Designing a nanobody against an ArsR-type helix-turn-helix protein

How can a binder grip a surface where oily side chains lie among charged ones? Nonpolar groups favor being covered, but a charge stripped of water needs a polar partner in return. That is the problem at this helix-and-loop site on an HTH arsR-type domain-containing protein from Propionibacteriales. All structures and binding effects here are predictions from computer-built interfaces, not measurements.

The target sequence is: MPRIIRPDPVPPMSVTIATRVFASEVLVGLIRYYGQNPGSQTEAAAALDLTTQLVSSNTRLLIDAGVVVEQEKGSGRRGGKYAVDKQRVRELADALLRYSLGE

The starting nanobody is: QVQLVESGGGVVQPGRSLRLSCAASGSNVGILLMGWYRQAPGKQRELVASIFSGSGSTNYADSVKGRFTISRDNSKNTMYLQMNSLKPEDTAVYYCYADAKYYDSSGKGRFGDYWGQGTQVTVSS

Predicted structure:
């Protein structure tokens, strides 16, 4: 069995997370959508012409990664509004770039 | 800040099992992901396994899939690594890792990488 050689230096966890977060047009499109239009997963599915199941699974990944957050509820507001932590997105993208470029 | 304390390392024969534990503590902290890295002498540190706090979704290095299981107890902020069918090539210092968001006194969130001090696992006949 051939040996698989890991990159040198080994990527930090932020890079590993970034490769999952930015892995597809659906994920990047959801980040863009929630960043411009904080709101529900149902609204995102309708706006992007995606199934609610696809939006739900991809939004869960973004929440796990800290990219998407449920906005803090104001008085009388419903939960379930999703928005982007733009600082987190920048940190992950910057980590990916720095590692990829050897910086 | 987050403090990580590992336990459970030791010396075992090939084919045996060990369970590592990592307890995380700290105020004003939201842990997003915990994981285990290992470093053998003369080698680079490598990711072994990770688990997201929210979904419980896991990721494993190919070399440990089917033998190691990562899990967590969110009520205690503790992560576990069950290591079965241990091999000599698993010999390494194992480090607990956390990716966490902490909030300063003004409520502003910041992300940080946190590491434990490491626990030795030696697999030798």
């Amino acid at each position: 069995m051939p040996r698989i050689i890991r990159p040198d230096p080994v990527p930090p966890m932020s890079v590993t997370i970034a490769t999952r977060v930015f892995a597809s047009e659906v994920l990047v499109g959801l980040i863009r959508y929630y960043g411009q239009n904080p709101g529900s997963q149902t609204e995102a599915a309708a706006a992007l012409d995606l199934t609610t199941q696809l939006v739900s699974s991809n939004t869960r990944l973004l929440i796990d990664a800290g990219v998407v957050v449920e906005q803090e509820k104001g008085s009388g507001r419903r939960g379930g509004k999703y928005a982007v932590d733009k600082q987190r997105v920048r940190e992950l993208a910057d980590a990916l770039l720095r590692y990829s470029l050897g910086e | 800040q987050v403090q990580l304390v590992e336990s459970g390392g030791g010396v075992v024969q090939p084919g045996r099992s060990l369970r590592l534990s990592c307890a995380a503590s700290g105020s004003n902290v939201g842990i997003l992901l915990m994981g285990w890295y290992r470093q053998a002498p003369g080698k680079q540190r490598e990711l072994v396994a990770s688990i997201f706090s929210g979904s419980g979704s896991t990721n494993y290095a190919d070399s440990v899939k089917g033998r190691f299981t990562i899990s967590r107890d969110n009520s205690k902020n503790t992560m576990y690594l069950q290591m079965n069918s241990l091999k000599p090539e698993d010999t390494a210092v194992y480090y607990c890792y956390a990716d966490a968001k902490y909030y300063d006194s003004s409520g502003k969130g910041r992300f940080g990488d946190y590491w434990g001090q490491g626990t030795q696992v030696t697999v030798s006949s």

Residues are numbered sequentially along each chain, not by an antibody scheme. Every swap is in the nanobody, and each variant is made from and compared with the best design so far.

Is Ser50→Arg predicted to strengthen or weaken binding? It is predicted to weaken it greatly. The small CDR2 serine only grazes target Met13, and with arginine no reliable complex emerges. A long, charged side chain probably fits poorly beside that nonpolar residue.

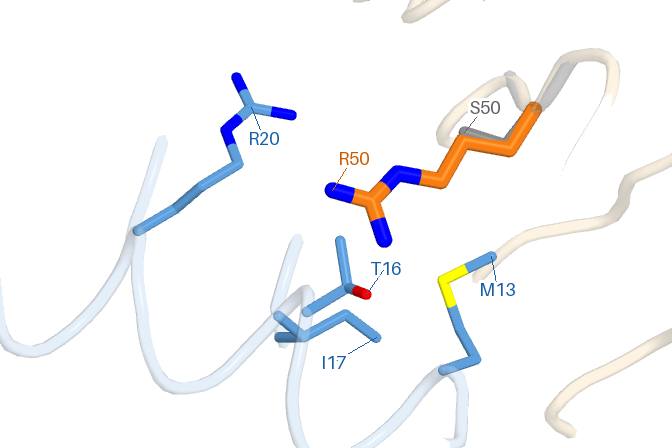
Ser50→Arg is laid onto the earlier pose near target Met13, Ile17 and Arg20, with the old side chain gray, the new one orange and target residues blue. Throughout, dashed lines are the polar contacts of just the one model drawn; a bond that most other predictions lack is treated as absent in the text.

Which should bind more strongly, Ser57→Ile + Gly109→Pro or the best design so far? The existing design, by a wide predicted margin. Ser57 in CDR2 lightly touches target Arg20 and Asp64, and Gly109 in CDR3 brushes target Gln87. The variant has no dependable pose. Isoleucine may suit those charged neighbors poorly, or proline may constrain the loop.

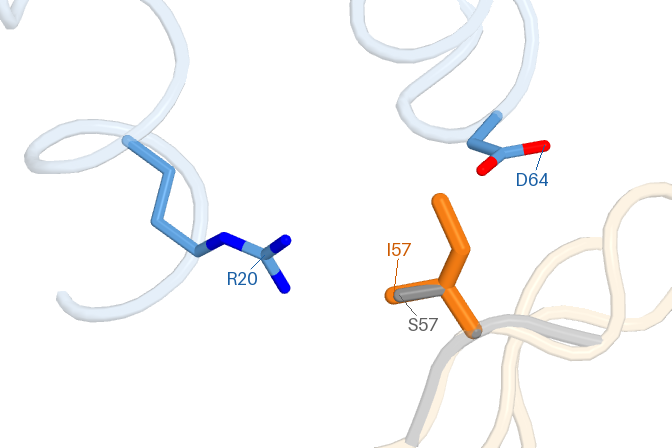
Ser57→Ile is overlaid on the earlier pose beside target Arg20 and Asp64.

Is Asp99→Tyr expected to bind worse? No, it is predicted to bind better, and it is carried forward. The CDR3 aspartate forms a salt bridge with target Arg88. Tyrosine hydrogen-bonds to that arginine and also lies against it and target Met13, Ser14 and Ile17. The pose shifts, and binder Leu32 leaves target Gly66. A ring with a polar tip seems well suited to this mixed patch, covering nonpolar surface while still partnering the charge.

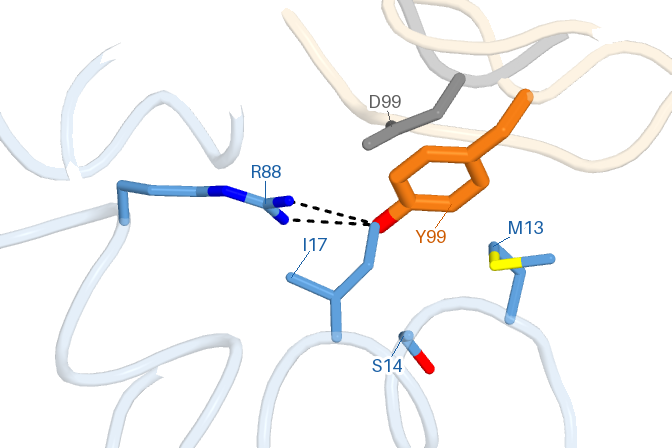
Asp99→Tyr is shown with target Met13, Ser14, Ile17 and Arg88.

What does Leu32→Arg + Phe111→Tyr do to predicted affinity? It lowers it sharply. Leu32 in CDR1 rests against target Asp64 and Ala65, and Phe111 in CDR3 against target Arg88. Both swaps make a nonpolar contact more polar, but without a trustworthy pose neither can be singled out.

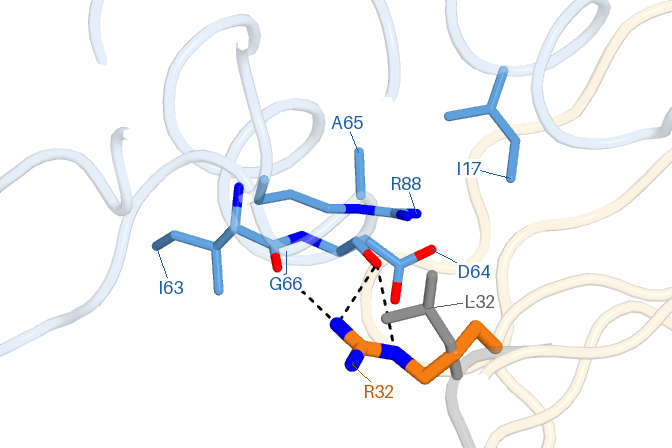
Leu32→Arg is shown near target Asp64, Ala65 and Arg88.

Should Leu33→Gly + Tyr99→His strengthen or weaken binding? The prediction is a severe weakening, with no settled complex. Leu33 in CDR1 and Tyr99 both cover target Met13. Glycine removes a side chain and histidine offers a smaller, more polar ring, so the pair probably leaves the methionine poorly enclosed.

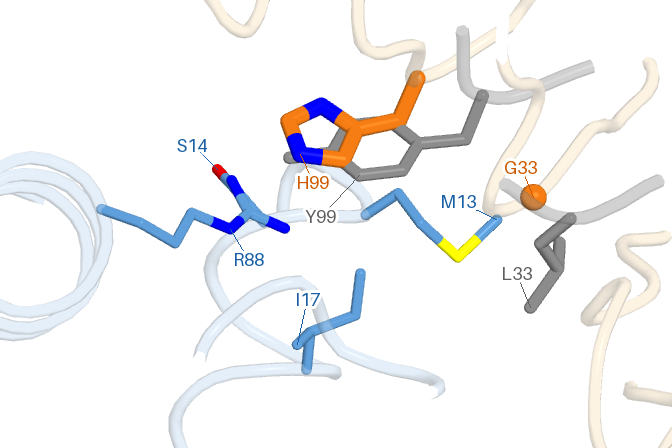
Leu33→Gly + Tyr99→His is shown around target Met13, Ser14, Ile17 and Arg88.

How does Ser57→Arg + Lys108→Tyr rank against the best design so far? They look equivalent in predicted binding, so neither swap is kept. Arginine turns a glancing contact with target Asp64 into a salt bridge, while CDR3 position 108 loses its faint touch on target Gln87. Binder Tyr99 gains a hydrogen bond to target Ser14, but framework Gln44 stops resting on target Asp8 and Val10. These changes may offset one another.

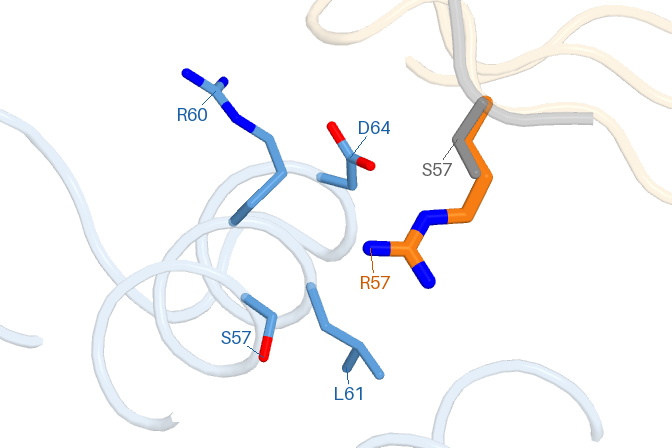
Ser57→Arg in the binder is shown near target Arg60, Leu61 and Asp64.

Is Lys108→Tyr alone a worse binder? No, it is predicted to be equivalent, and it is set aside. Where lysine skims target Gln87, tyrosine lies against it and forms a hydrogen bond, while binder Gln44 loses its packing with target Asp8. An added contact need not bring a net gain.

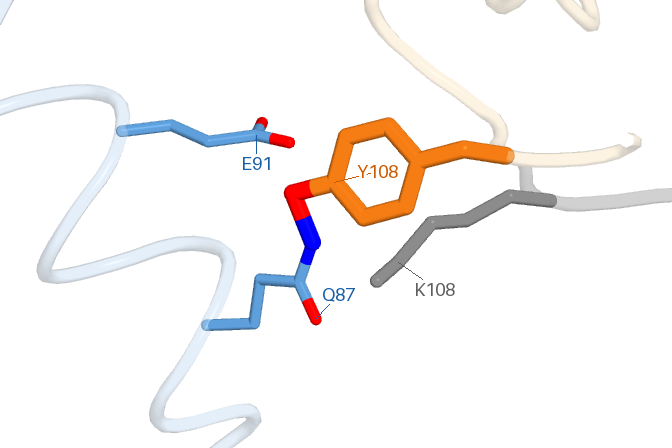
Lys108→Tyr is shown with target Gln87 and Glu91.

What is Phe52→Tyr + Gly54→Asn expected to do to affinity? It raises predicted affinity, and both CDR2 swaps are kept. The ring at 52 stays against target Asp64, and its new hydroxyl can account for a hydrogen bond to target Arg20. Asn54 only brushes target Ile63 and Asp64, much as glycine brushes Asp64. Elsewhere, binder Tyr99 hydrogen-bonds to target Ser14, and the backbone of binder Phe111 to target Glu91. The hydroxyl is a plausible contributor, though neither swap is tested alone.

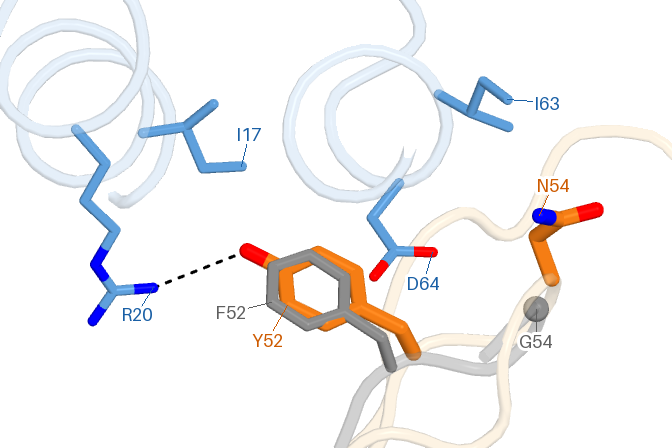
Phe52→Tyr + Gly54→Asn is shown with target Arg20, Ile63 and Asp64.

Does Asn54→Arg + Phe111→Arg strengthen or weaken modelled binding? It weakens it drastically, leaving no credible pose. Asn54 has little contact to lose, whereas Phe111 lies on target Arg88. Replacing that ring with a like charge could cause repulsion, although the added bulk at 54 may also matter.

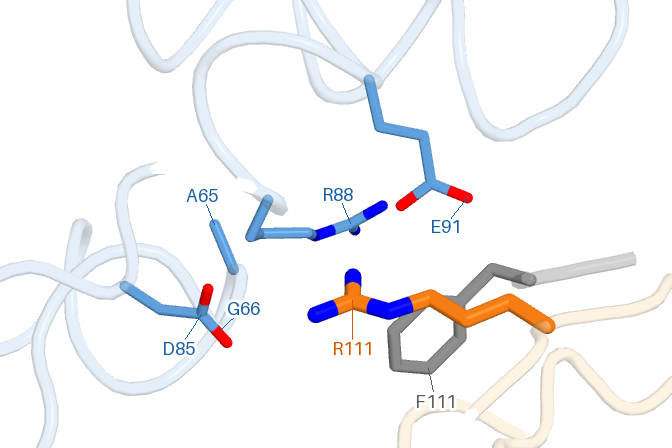
Phe111→Arg is placed on the earlier pose near target Asp85, Arg88 and Glu91.

Which looks stronger, Ser55→Tyr + Tyr99→Arg or the best design so far? The existing design is predicted to bind far more strongly, and the variant's placement is uncertain. Ser55 in CDR2 sits against target Arg60 and hydrogen-bonds to target Asp64, where a large ring may not fit. Arginine at 99 would also bring positive charge toward target Arg88.

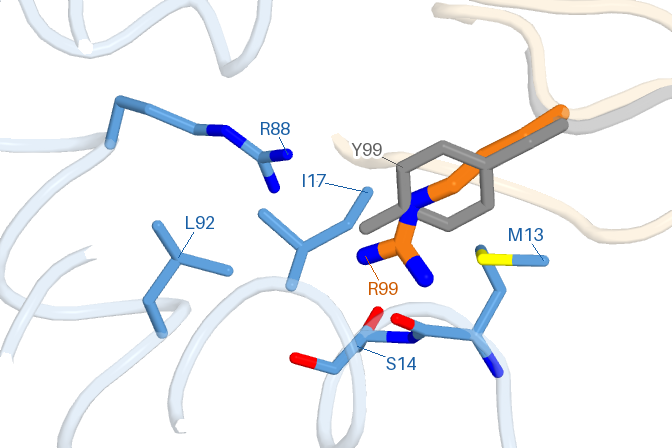
Tyr99→Arg is superimposed on the earlier pose among target Met13, Ile17 and Arg88.

Is Asp113→Asn predicted to bind worse? Yes, much worse. This CDR3 aspartate only grazes target Pro12 and Met13, and asparagine retains just the touch on Met13. The hydrogen bonds from binder Tyr99 to target Ser14 and from the binder Phe111 backbone to target Glu91 disappear. Such faint direct contacts do not explain the size of the drop, but the carboxylate may help position the loop.

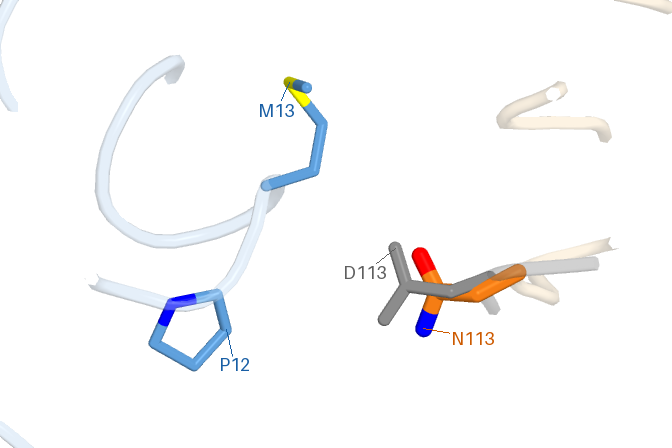
Asp113→Asn is shown beside target Pro12 and Met13.

How does Gly109→Ala + Asp113→Ile affect computed affinity? It lowers it steeply, and no convincing complex forms. Gly109 skims target Gln87, and Asp113 skims target Pro12 and Met13. The result fits a need for the carboxylate at 113, though losing glycine's flexibility could contribute.

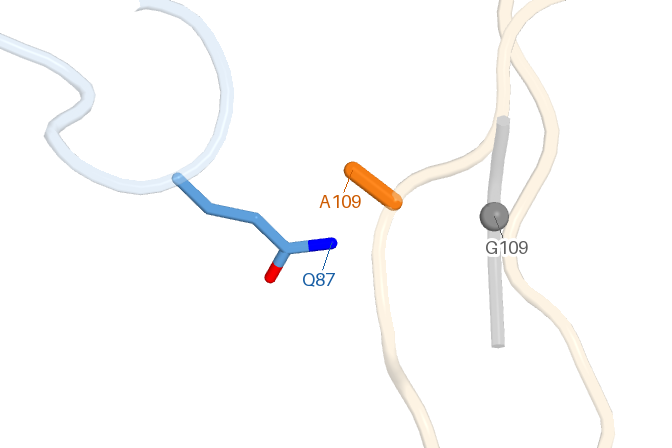
Gly109→Ala is laid onto the earlier pose near target Gln87.

Is Ser53→Thr + Tyr97→Phe expected to strengthen or weaken binding? It is predicted to strengthen it, and both swaps are carried forward. Position 53 in CDR2 has no lasting target contact either way, and both rings at CDR3 position 97 rest on target Met13. In the framework, Tyr37 gains packing with target Val10, and Gln44 now lies against target Arg6 and hydrogen-bonds to its backbone. Binder Ser55 loses its backbone hydrogen bond to target Asp64. Dropping a hydroxyl beside methionine may improve the nonpolar fit, but the credit belongs to the pair.

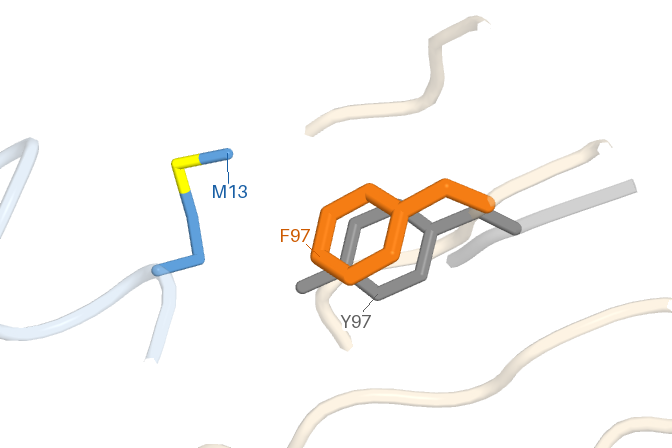
Tyr97→Phe is shown against target Met13.

How does Ser55→Val + Tyr99→Lys compare with the best design so far? The existing design is far stronger in predicted binding, and the variant finds no reliable pose. Valine lacks the hydroxyl that serine offers target Asp64. Lysine gives up the ring spanning target Met13 and Ile17 and could repel target Arg88.

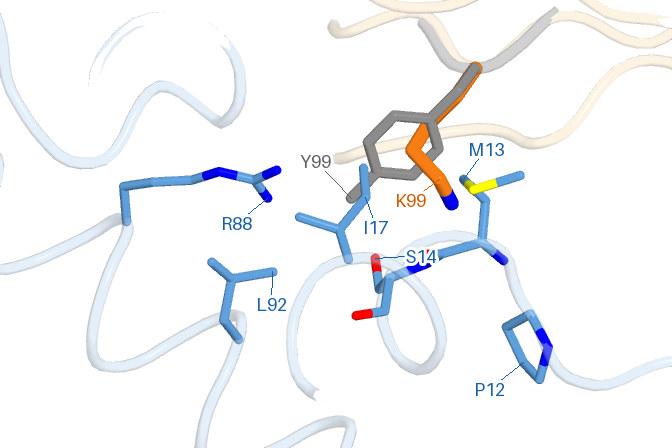
Tyr99→Lys is overlaid on the earlier pose near target Met13, Ile17 and Arg88.

Should Lys101→Arg + Lys108→Tyr bind worse? No, predicted binding is about the same, and the pair is not kept. Lys101 in CDR3 has no steady contact at this stage, while arginine forms a salt bridge with target Glu91 but approaches the like charge of target Arg88. Tyr108 keeps lysine's packing with target Gln87 and adds a hydrogen bond to Glu91. Binder Gln44 loses its bonds to the backbone of target Arg6 and Pro7, and binder Phe111 its backbone bond to Glu91. Gains and losses appear to balance.

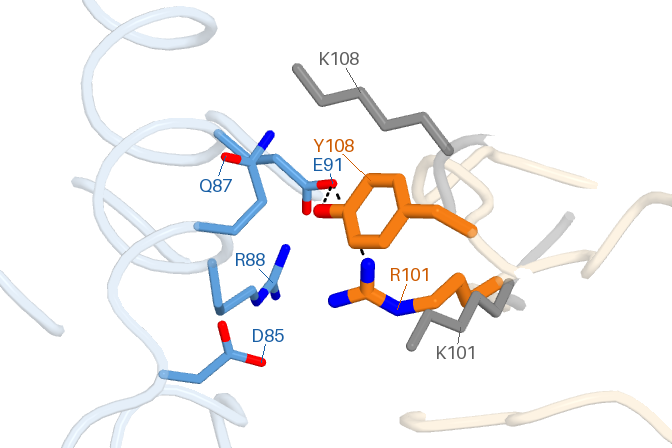
Lys101→Arg + Lys108→Tyr is shown with target Gln87, Arg88 and Glu91.

What does Gly112→Ser do to modelled affinity? Nothing meaningful, so glycine stays. Neither residue at this CDR3 position holds a target contact, which may explain the tolerance. Binder Lys108 slips off target Gln87 at no evident cost.

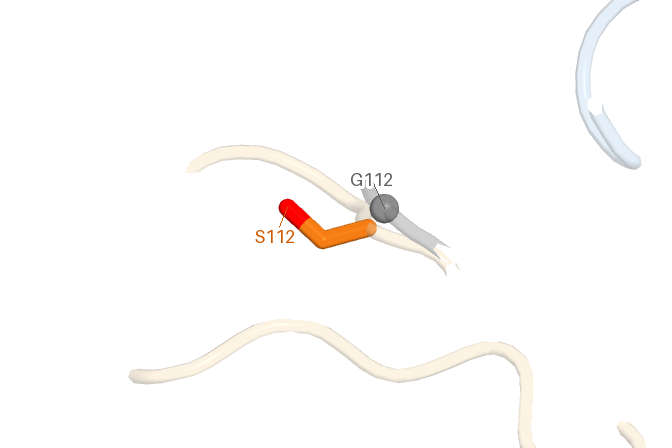
Gly112→Ser is shown with no target residue close enough to draw.

Does Phe97→Thr strengthen or weaken predicted binding? It weakens it greatly, and the complex becomes uncertain. Phenylalanine, like tyrosine before it, presses a ring against target Met13. Short, polar threonine probably cannot fill that space.

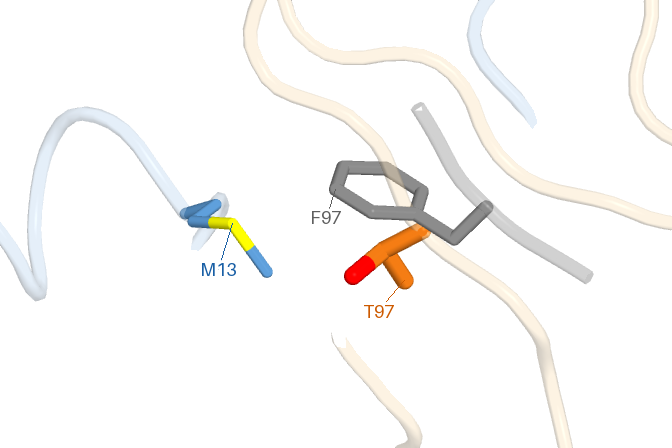
Phe97→Thr is shown beside target Met13.

Which is expected to bind more strongly, Tyr99→Ser + Phe111→Gly or the best design so far? The existing design, by a large predicted margin. Serine still meets target Met13 but loses target Ser14, Ile17 and Arg88. Glycine also abandons Arg88 and only brushes target Glu91. The pose shifts, restoring binder contacts with target Arg60, Asp64 and Gly66 while losing framework contacts with target Arg6 and Val10. The regained contacts apparently cannot make up for removing both rings.

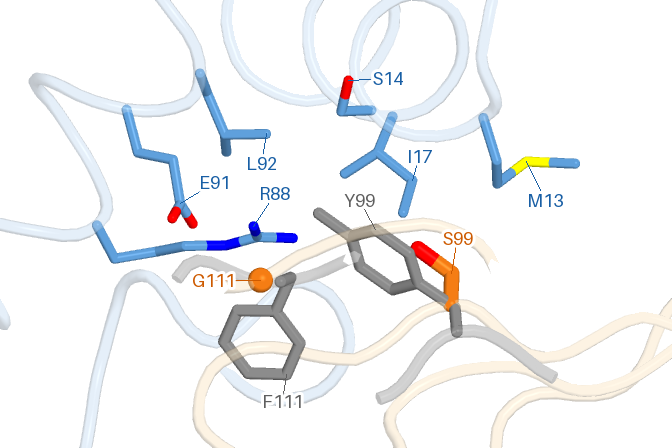
Tyr99→Ser + Phe111→Gly is shown with target Met13, Ile17, Arg88 and Glu91.

Is Tyr99→Glu + Arg110→Lys a worse binder? Yes, it is predicted to be far worse, with no dependable pose. Glutamate might pair with target Arg88, as the original aspartate does, but is a poor substitute for a ring over target Met13 and Ile17. Arg110 in CDR3 only grazes target Glu91, and lysine keeps its charge, so position 99 is the likelier but unproven cause.

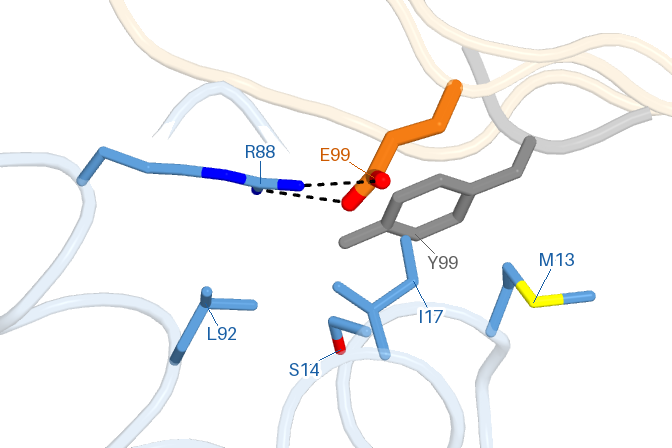
Tyr99→Glu is shown among target Met13, Ser14, Ile17 and Arg88.

The best design overall carries Phe52→Tyr + Ser53→Thr + Gly54→Asn + Tyr97→Phe + Asp99→Tyr. It is predicted to bind far better than the start, and its modelled interface is moderately confident.

Its sequence is: QVQLVESGGGVVQPGRSLRLSCAASGSNVGILLMGWYRQAPGKQRELVASIYTNSGSTNYADSVKGRFTISRDNSKNTMYLQMNSLKPEDTAVYYCFAYAKYYDSSGKGRFGDYWGQGTQVTVSS

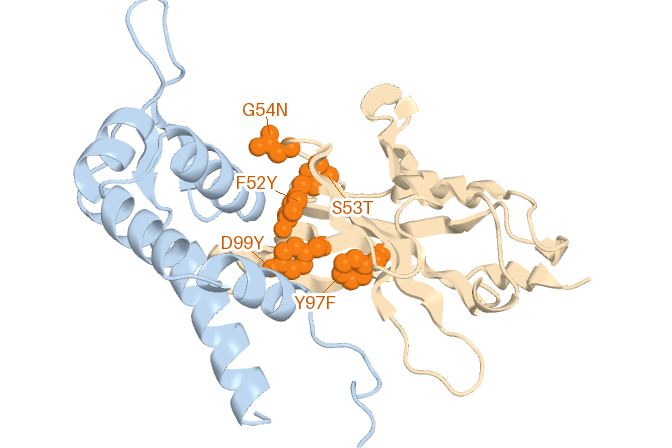
The whole final complex has the target in pale blue, the binder in pale orange and the side chains that differ from the start as orange spheres.

What, then, does this target want? The predictions favor a largely nonpolar enclosure for target Met13, built from binder Leu33, Tyr37, Phe97 and Tyr99. The clearest evidence is for a ring at 97, tyrosine over aspartate at 99, and aspartate at 113, which in the final model rests on target Pro12 and hydrogen-bonds to the Met13 backbone.

Around this core, the favored design sets binder Phe111 against target Arg88 and offers hydroxyls from binder Tyr52 to target Arg20 and from binder Ser55 and Ser57 to target Asp64, though these preferences rest on paired swaps. Framework Tyr37, Arg45 and Trp115 cover target Val10, while Gln44 holds the backbone of target Arg6 and Pro7.

The predictions argue against arginine at binder position 50, shrinking the side chains around target Met13 and neutralizing binder Asp113. Less certainly, they disfavor positive charge at binder positions 99 and 111 and loss of the small serine at 55. Variants with new salt bridges from binder positions 57 or 101, or new hydrogen bonds from 108, bring no predicted gain.